# Reading an antibody interface with a TfoX/Sxy family protein

The target is a TfoX/Sxy family protein from Actinomycetes, or possibly one domain of it: MPYDEQLAERVRALVPSLPVAPVRERPMFGGLGFLTDGGHMAVCVAGSGEGLLVRVPAEDSPALRAQDGVGPMVMGGRASASWVVVATGLLTDYDALRAWCRRGDAVAAALPPKER

The starting binder is an antibody Fv: VH: EVQLLESGGGLVQPGGSLRLSCAASGFTFSDYYMSWVRQAPGKGLEWVSSIGRRGGNIYYADSVKGRFTISRDNSKNTLYLQMNSLRAEDTAVYYCAREYYSRYGPPDPMDVWGQGTTVTVSS VL: QAVLTQPASLSASPGASASLTCTLRSGFNVRSYDIYWYQQKPGSPPQYLLRYGSDSSKQQGSGVPSRFSGSKDASANAGILLISGLQSEDEADYYCMILHWGRRVFGGGTKLTVL

Co-folded model of the target and the binder:
């Protein structure tokens, strides 16, 4: 599998408790995306050892990326303002993983639902 | 000064319908998820339904799914609950509650509650 | 098979501490859930007390005294509400709640009597 299966299981265990609980898992871009019913991806589990992609407010991204182990998400050669990559070393503690998943979910919860 | 005020309760026969309203004031209504929670006489709290800020992210308890419809009108700062096909077990005080969602952490579900409106379903 | 189980009643003396439990059903893991707590006095709507996820992820409700606190007992698969320095006005019904697939799941409630 191209994504980190152990991290995915840990994220999956947290999903039911998220405020806008993702209802769909979707393999995407070499990872596993967790999407809300409104169609927004809250987090994406990357490949083994590559960490967790977390949706963040664009205005918070520079401060978050200043933290050791948090870097830009680069897609098609461009750094995303709305996503960060959180290193697996920051996610070994379940409380830390839960906090990052909630951050992504909180941003997704703030977005208007996509058209169905 | 934050206030939620429910209305529309009353006595109704089984199979009947009621529409509850919850008027919000003292806060920016469109920033909050809203919920209905009910409490039958002498019983505990039972969540009924929740609705997201713009009318999406709608959830229902299994006991009301298909019979109740939650909605909101952000221009009027009002939450609604349309209750159809009412049953005796729907008899309860119905509370309106708001839920705050911060962008940095989990919500504070139901941080402010209204005083409730009583629905009695009896022949 | 209720999702959340609370003892129906608990008694404690003024000035003592009360420890109210909220046990999750087998198949749920308390470490994965925030535990929300509510107080309800007779004739009044419920009031939000606090949320406990972990020591680093918790929140006190507005105006709620610090003698109310949350914790978890992982070996019992339970959330805990601790009320220290009990006062007569703490006599009330206490409900725990979790978010589960967008649903707000309440426990059955515990009636606390302060004698």
């Amino acid at each position: 599998m191209p994504y980190d299966e152990q991290l995915a299981e840990r994220v999956r265990a947290l999903v039911p408790s998220l405020p806008v609980a993702p209802v769909r898992e979707r393999p995407m871009f070499g990872g596993l995306g967790f999407l809300t019913d409104g169609g927004h991806m809250a987090v994406c589990v990357a490949g083994s050892g590559e960490g967790l992609l977390v949706r963040v407010p664009a205005e918070d991204s520079p401060a978050l990326r200043a933290q050791d182990g948090v870097g830009p998400m680069v897609m098609g050669g461009r750094a995303s303002a709305s996503w960060v990559v959180v290193a697996t070393g920051l996610l070994t503690d379940y409380d830390a993983l839960r906090a990052w998943c909630r951050r992504g979910d909180a941003v997704a919860a703030a977005l208007p639902p996509k058209e169905r | 000064e934050v206030q939620l005020l429910e209305s529309g309760g009353g006595l109704v026969q089984p199979g009947g319908s009621l529409r509850l309203s919850c008027a919000a004031s003292g806060f920016t209504f469109s920033d909050y998820y809203m919920s209905w929670v009910r409490q039958a006489p002498g019983k505990g709290l039972e969540w009924v339904s929740s609705i997201g800020r713009r009318g999406g992210n709608i959830y229902y308890a299994d006991s009301v799914k298909g019979r109740f419809t939650i909605s909101r009108d952000n221009s009027k700062n009002t939450l609604y609950l349309q209750m159809n096909s009412l049953r005796a077990e729907d008899t309860a005080v119905y509370y309106c509650a708001r839920e705050y969602y911060s962008r940095y952490g989990p919500p504070d579900p139901m941080d402010v509650w209204g005083q409730g409106t009583t629905v009695t379903v009896s022949s | 098979q209720a999702v959340l189980t609370q003892p129906a009643s608990l008694s404690a003396s003024p000035g003592a501490s009360a420890s109210l439990t909220c046990t999750l059903r087998s198949g749920f893991n308390v470490r994965s859930y925030d535990i929300y707590w509510y107080q309800q006095k007779p004739g009044s709507p419920p009031q939000y007390l606090l949320r406990y996820g972990s020591d680093s992820s918790k929140q006190q409700g507005s105006g709620v005294p610090s003698r109310f606190s949350g914790s978890k007992d992982a070996s019992a698969n339970a959330g805990i509400l601790l009320i220290s320095g009990l006062q007569s006005e703490d006599e009330a019904d206490y409900y725990c709640m979790i978010l589960h697939w967008g649903r707000r799941v309440f426990g059955g409630g515990t009636k606390l009597t302060v004698l």

Residues are numbered sequentially along each chain shown, not by an antibody scheme. The site has two main parts. Target residues A13 to P22 form a largely nonpolar helix end and loop, while a neighboring helix presents the aromatic Y94, the acidic D95 and the basic R98 and R102. The light chain meets both parts. The heavy chain shares the loop and reaches outlying target residues, including E59, D60, A110 and P112.

Every effect on binding described here comes from a model's assessment of an interface it has predicted, so structures and outcomes alike are computed rather than measured. Each design carries one mutation and is compared with its parent, the best-ranked design up to that point.

## Light-chain loops along the target's helices

Light-chain S32->F is predicted to strengthen binding. The serine, in CDR-L1, offers only a backbone hydrogen bond to target S17. Phenylalanine keeps that bond and lays its ring against target A13, L14 and Y94, while light-chain S54 gains a hydrogen bond to target D95. The likely benefit is that the ring covers a nonpolar patch that serine is too small and polar to use. This design becomes the parent.

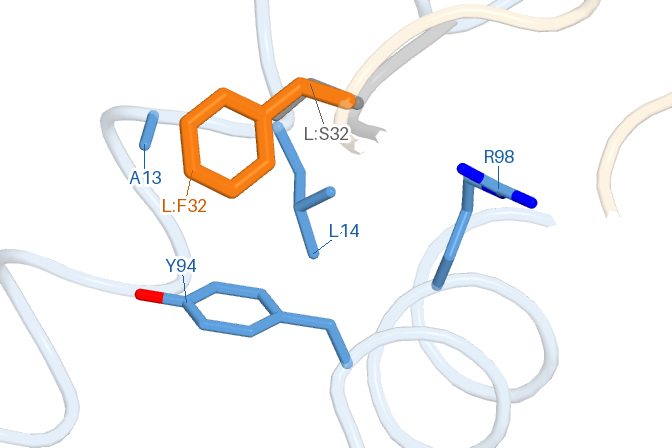
Light-chain S32->F, with the old side chain in gray, the new one in orange, and target A13, L14, Y94 and R98 in blue. The close-ups each come from a single predicted structure, whose polar contacts are dashed; the text follows the consensus of the predictions, so the two can differ.

Light-chain S54->R gives a poorer predicted binder. In CDR-L2, the serine rests against target D95 and hydrogen-bonds to it. Arginine stays in contact and forms a salt bridge instead, but neighboring light-chain G53 loses its backbone hydrogen bond to target R98. A long, positive side chain may be hard to accommodate so near R98, even with an acidic partner available. The parent keeps S54.

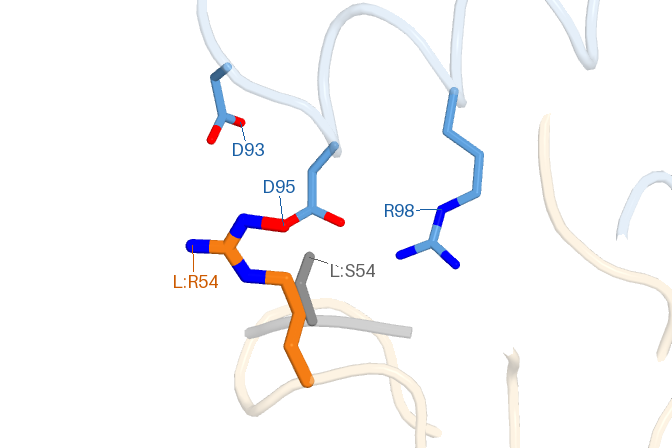
Light-chain S54->R beside target D93, D95 and R98.

Light-chain Y33->H is predicted to impair binding severely. The CDR-L1 tyrosine lies against target S17, whereas with histidine the model cannot settle on a reliable binding arrangement. The smaller, more polar ring may fail to support the contact or the shape of the loop, but there are no trustworthy new contacts to test that idea against. The tyrosine stays.

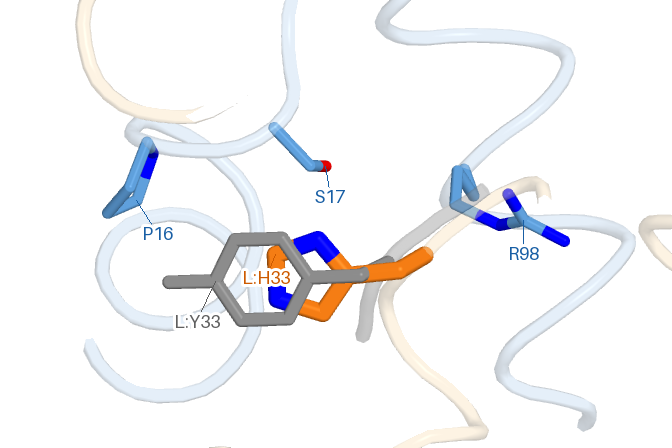
Light-chain Y33->H with target P16, S17 and R98.

Light-chain R31->L is predicted to be harmless, though no help. This CDR-L1 arginine leans on target Y94 and makes a backbone hydrogen bond to target R98, and leucine retains only the bond. The contact of heavy-chain P107 with target R102 also goes, as does the bond from light-chain G53 to R98. That last bond therefore seems dispensable, and its loss is unlikely to be the whole explanation for light-chain S54->R. The parent is unchanged.

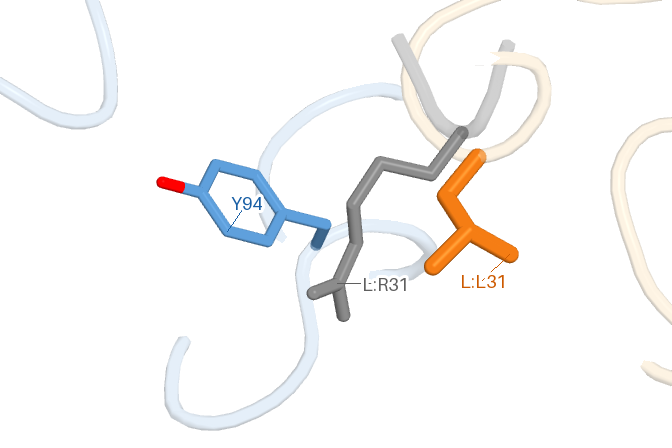
Light-chain R31->L next to target Y94.

Light-chain W101->S brings a predicted loss. From CDR-L3, the tryptophan spreads across target V15, P16 and A21, where the helix gives way to the loop. Serine preserves the hydrogen bond between its backbone and that of P16 but gives up all this packing. Light-chain R31 also loses its bond to target R98, and light-chain S54 no longer fits closely against target D95. The broad nonpolar face of the indole probably supplies something the backbone bond cannot, and W101 is retained.

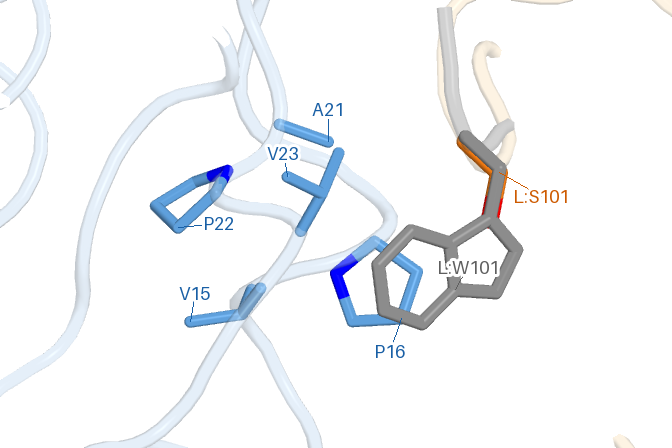
Light-chain W101->S with target V15, P16, A21, P22 and V23.

Light-chain R31->G leaves predicted binding about where it is. With no side chain, the residue no longer touches target Y94, yet its backbone hydrogen bond to target R98 survives. Taken with the leucine design, this suggests that the arginine's contact with Y94 adds little. The mutation is not carried forward.

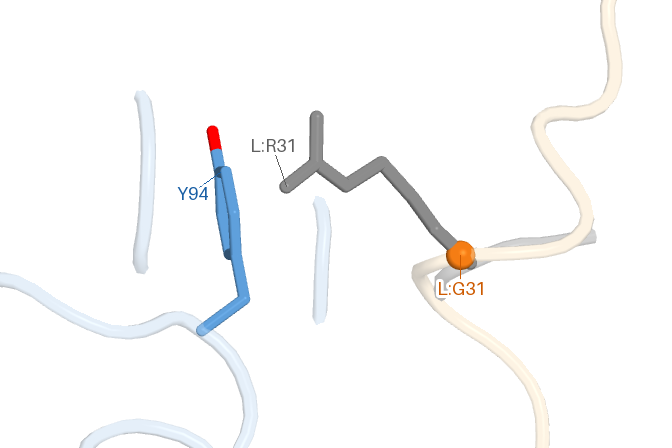
Light-chain R31->G next to target Y94.

## Contacts from both chains around the site

Heavy-chain R53->K makes no appreciable difference to predicted binding. The CDR-H2 arginine only grazes target A110, and lysine finds no lasting partner. The bond between light-chain G53 and target R98 disappears, again without evident cost. Exchanging one long, positive side chain for another at so marginal a contact plausibly changes little. The parent keeps R53.

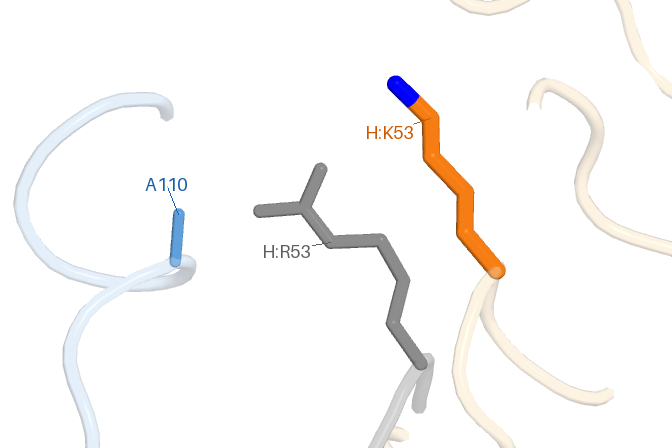
Heavy-chain R53->K near target A110.

Heavy-chain Y101->K is predicted to be neutral. The tyrosine, in CDR-H3, sits against target P19, while lysine makes no consistent contact with the target. Aromatic rings often pair well with proline, but this particular pairing appears to contribute little. The parent stands.

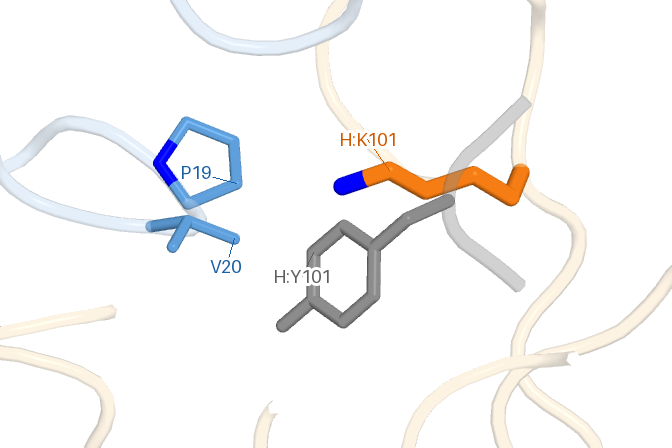
Heavy-chain Y101->K with target P19 and V20.

Light-chain R31->W is predicted to weaken binding. Like leucine and glycine, tryptophan keeps the backbone bond to target R98 and loses the contact with target Y94, so that loss alone cannot account for the result. Heavy-chain P107 parts from target R102, as it does with leucine. What differs is that light-chain D34 loses a salt bridge to R98, which suggests that the bulky ring disturbs nearby charge pairing. The arginine remains in the parent.

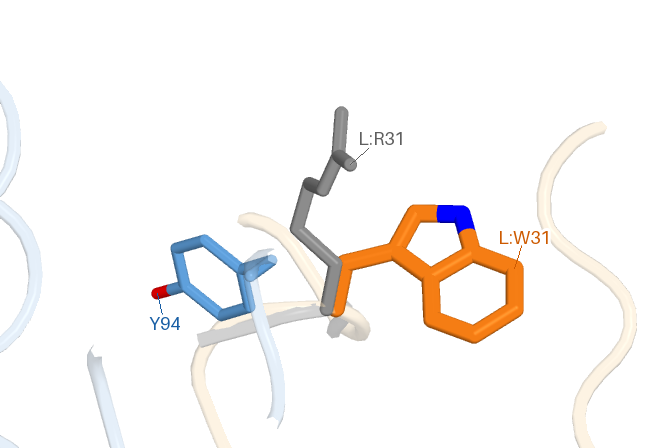
Light-chain R31->W next to target Y94.

Light-chain S57->K is predicted to be harmful. The CDR-L2 serine brushes target R102, and lysine makes similarly faint contact with target A99. Elsewhere, packing is lost between heavy-chain P107 and R102 and between light-chain S54 and target D95, along with the bond from light-chain G53 to target R98. A reasonable inference is that extra length and positive charge suit the neighborhood of R98 and R102 poorly, as with light-chain S54->R. The mutation is set aside.

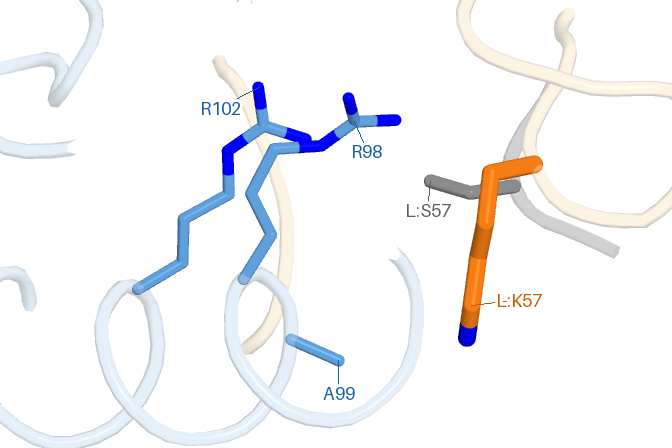
Light-chain S57->K with target R98, A99 and R102.

Heavy-chain Y101->F yields neither a predicted gain nor a predicted loss. Phenylalanine lacks only the tyrosine's hydroxyl, yet it lets go of target P19 and settles against nothing else on the target. As with lysine here, the P19 contact seems expendable. The parent keeps its tyrosine.

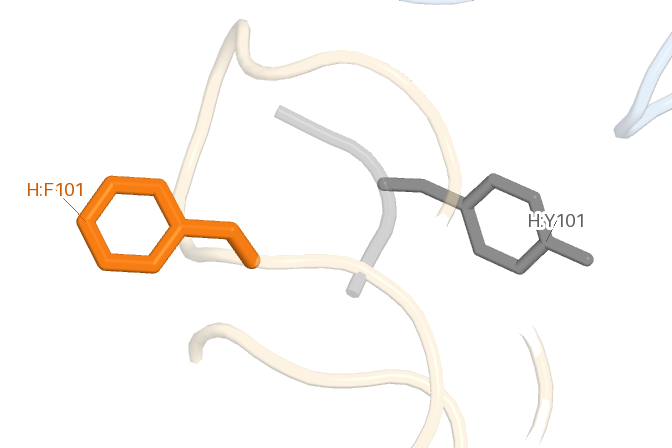
Heavy-chain Y101->F, with the old binder laid onto the new pose and no target residue close enough to be drawn.

Heavy-chain N57->V is predicted to impair binding. The CDR-H2 asparagine nestles against target V20, whereas valine holds no stable contact. Heavy-chain Y101 also leaves target P19, although heavy-chain R54 comes to rest on target P112. Valine might look a natural partner for V20, but its branched shape or lack of a polar amide may keep it from sitting as asparagine does. N57 is kept.

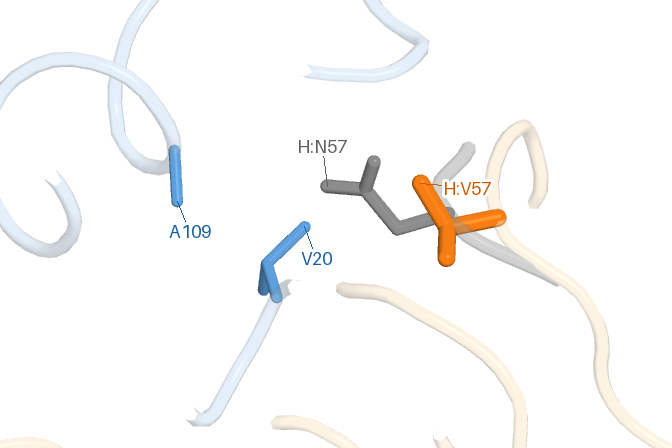
Heavy-chain N57->V with target V20 and A109.

## The helix face bearing target R98 and R102

Light-chain G53->W produces a large predicted gain. The CDR-L2 glycine contributes only its backbone bond to target R98. Tryptophan trades this for packing against target L14 and R98 and a hydrogen bond to target D95. An indole can cover a leucine, lie along an arginine and donate a hydrogen bond, which probably explains its fit to this mixed surface.

The surroundings shift too. Light-chain S56 gains a hydrogen bond to D95, and heavy-chain R54 gains one to the backbone of target A110. On the other side of the balance, light-chain R31 loses its bond to R98, light-chain F32 cedes L14, light-chain S54 loses its packing with D95, and light-chain R51 now has its positive charge close to R98. This design becomes the parent, carrying both F32 and W53.

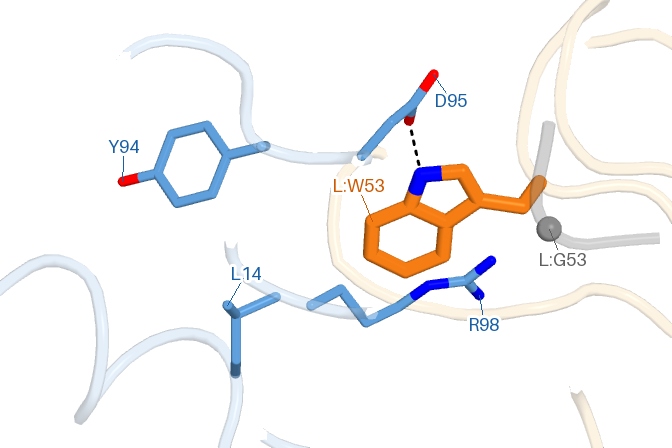
Light-chain G53->W with target L14, Y94, D95 and R98.

Heavy-chain P106->E is predicted to improve binding. The CDR-H3 proline only skims target R102, while glutamate forms salt bridges with both target R98 and R102. Heavy-chain R103 loses its contact with target P57, and heavy-chain Y104 its hydrogen bond to target D60. Placing a negative charge against the paired arginines apparently outweighs these losses, and the mutation is carried forward.

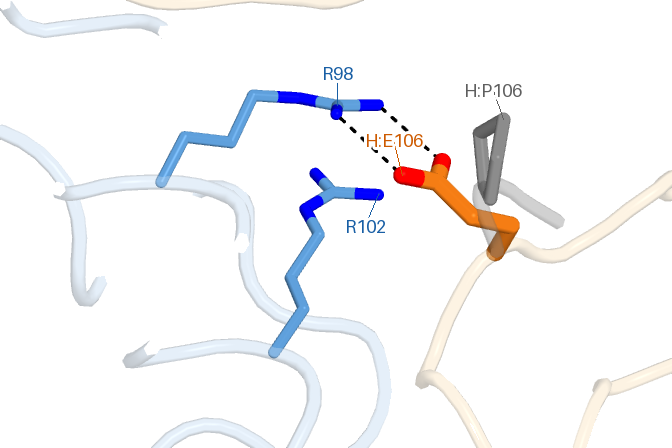
Heavy-chain P106->E with target R98 and R102.

## The interface as a whole

The best-ranked design in the series is light-chain S32->F + light-chain G53->W + heavy-chain P106->E. It is a far better predicted binder than the starting Fv, and its interface is modelled with confidence.

Its sequence is: VH: EVQLLESGGGLVQPGGSLRLSCAASGFTFSDYYMSWVRQAPGKGLEWVSSIGRRGGNIYYADSVKGRFTISRDNSKNTLYLQMNSLRAEDTAVYYCAREYYSRYGEPDPMDVWGQGTTVTVSS VL: QAVLTQPASLSASPGASASLTCTLRSGFNVRFYDIYWYQQKPGSPPQYLLRYWSDSSKQQGSGVPSRFSGSKDASANAGILLISGLQSEDEADYYCMILHWGRRVFGGGTKLTVL

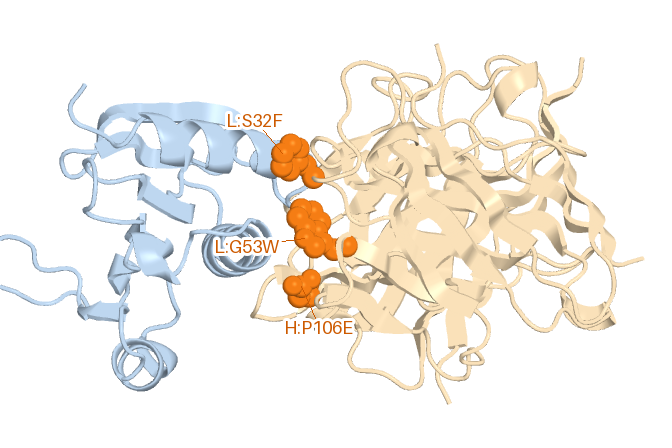
The whole final complex, with the target in pale blue, the binder in pale orange and the side chains that differ from the start as orange spheres.

Against this target, the predictions favor aromatic side chains over the nonpolar surface on and between the helices. Light-chain W53, the largest predicted gain, covers target L14 and R98. Light-chain F32 covers target A13 and Y94, and light-chain W101 spans target V15, P16 and A21. Beside target S17, light-chain position 33 strongly prefers tyrosine to histidine.

Along the charged helix face, the predictions favor acidic and small polar residues. Heavy-chain E106 joins light-chain D34 in pairing with target R98 and R102, although D34 itself is never varied. Light-chain S54 and S56 hydrogen-bond to target D95, and light-chain S57 to R98. Further along the site, asparagine suits heavy-chain position 57, where it touches target V20 and bonds to the backbone of target A109.

Light-chain position 31 and heavy-chain positions 53 and 101 allow some freedom. The changes to avoid, as modelled, are tryptophan at light-chain 31, valine at heavy-chain 57, smaller polar replacements for light-chain Y33 or W101, and long positive side chains at light-chain 54 or 57, near the target's arginines.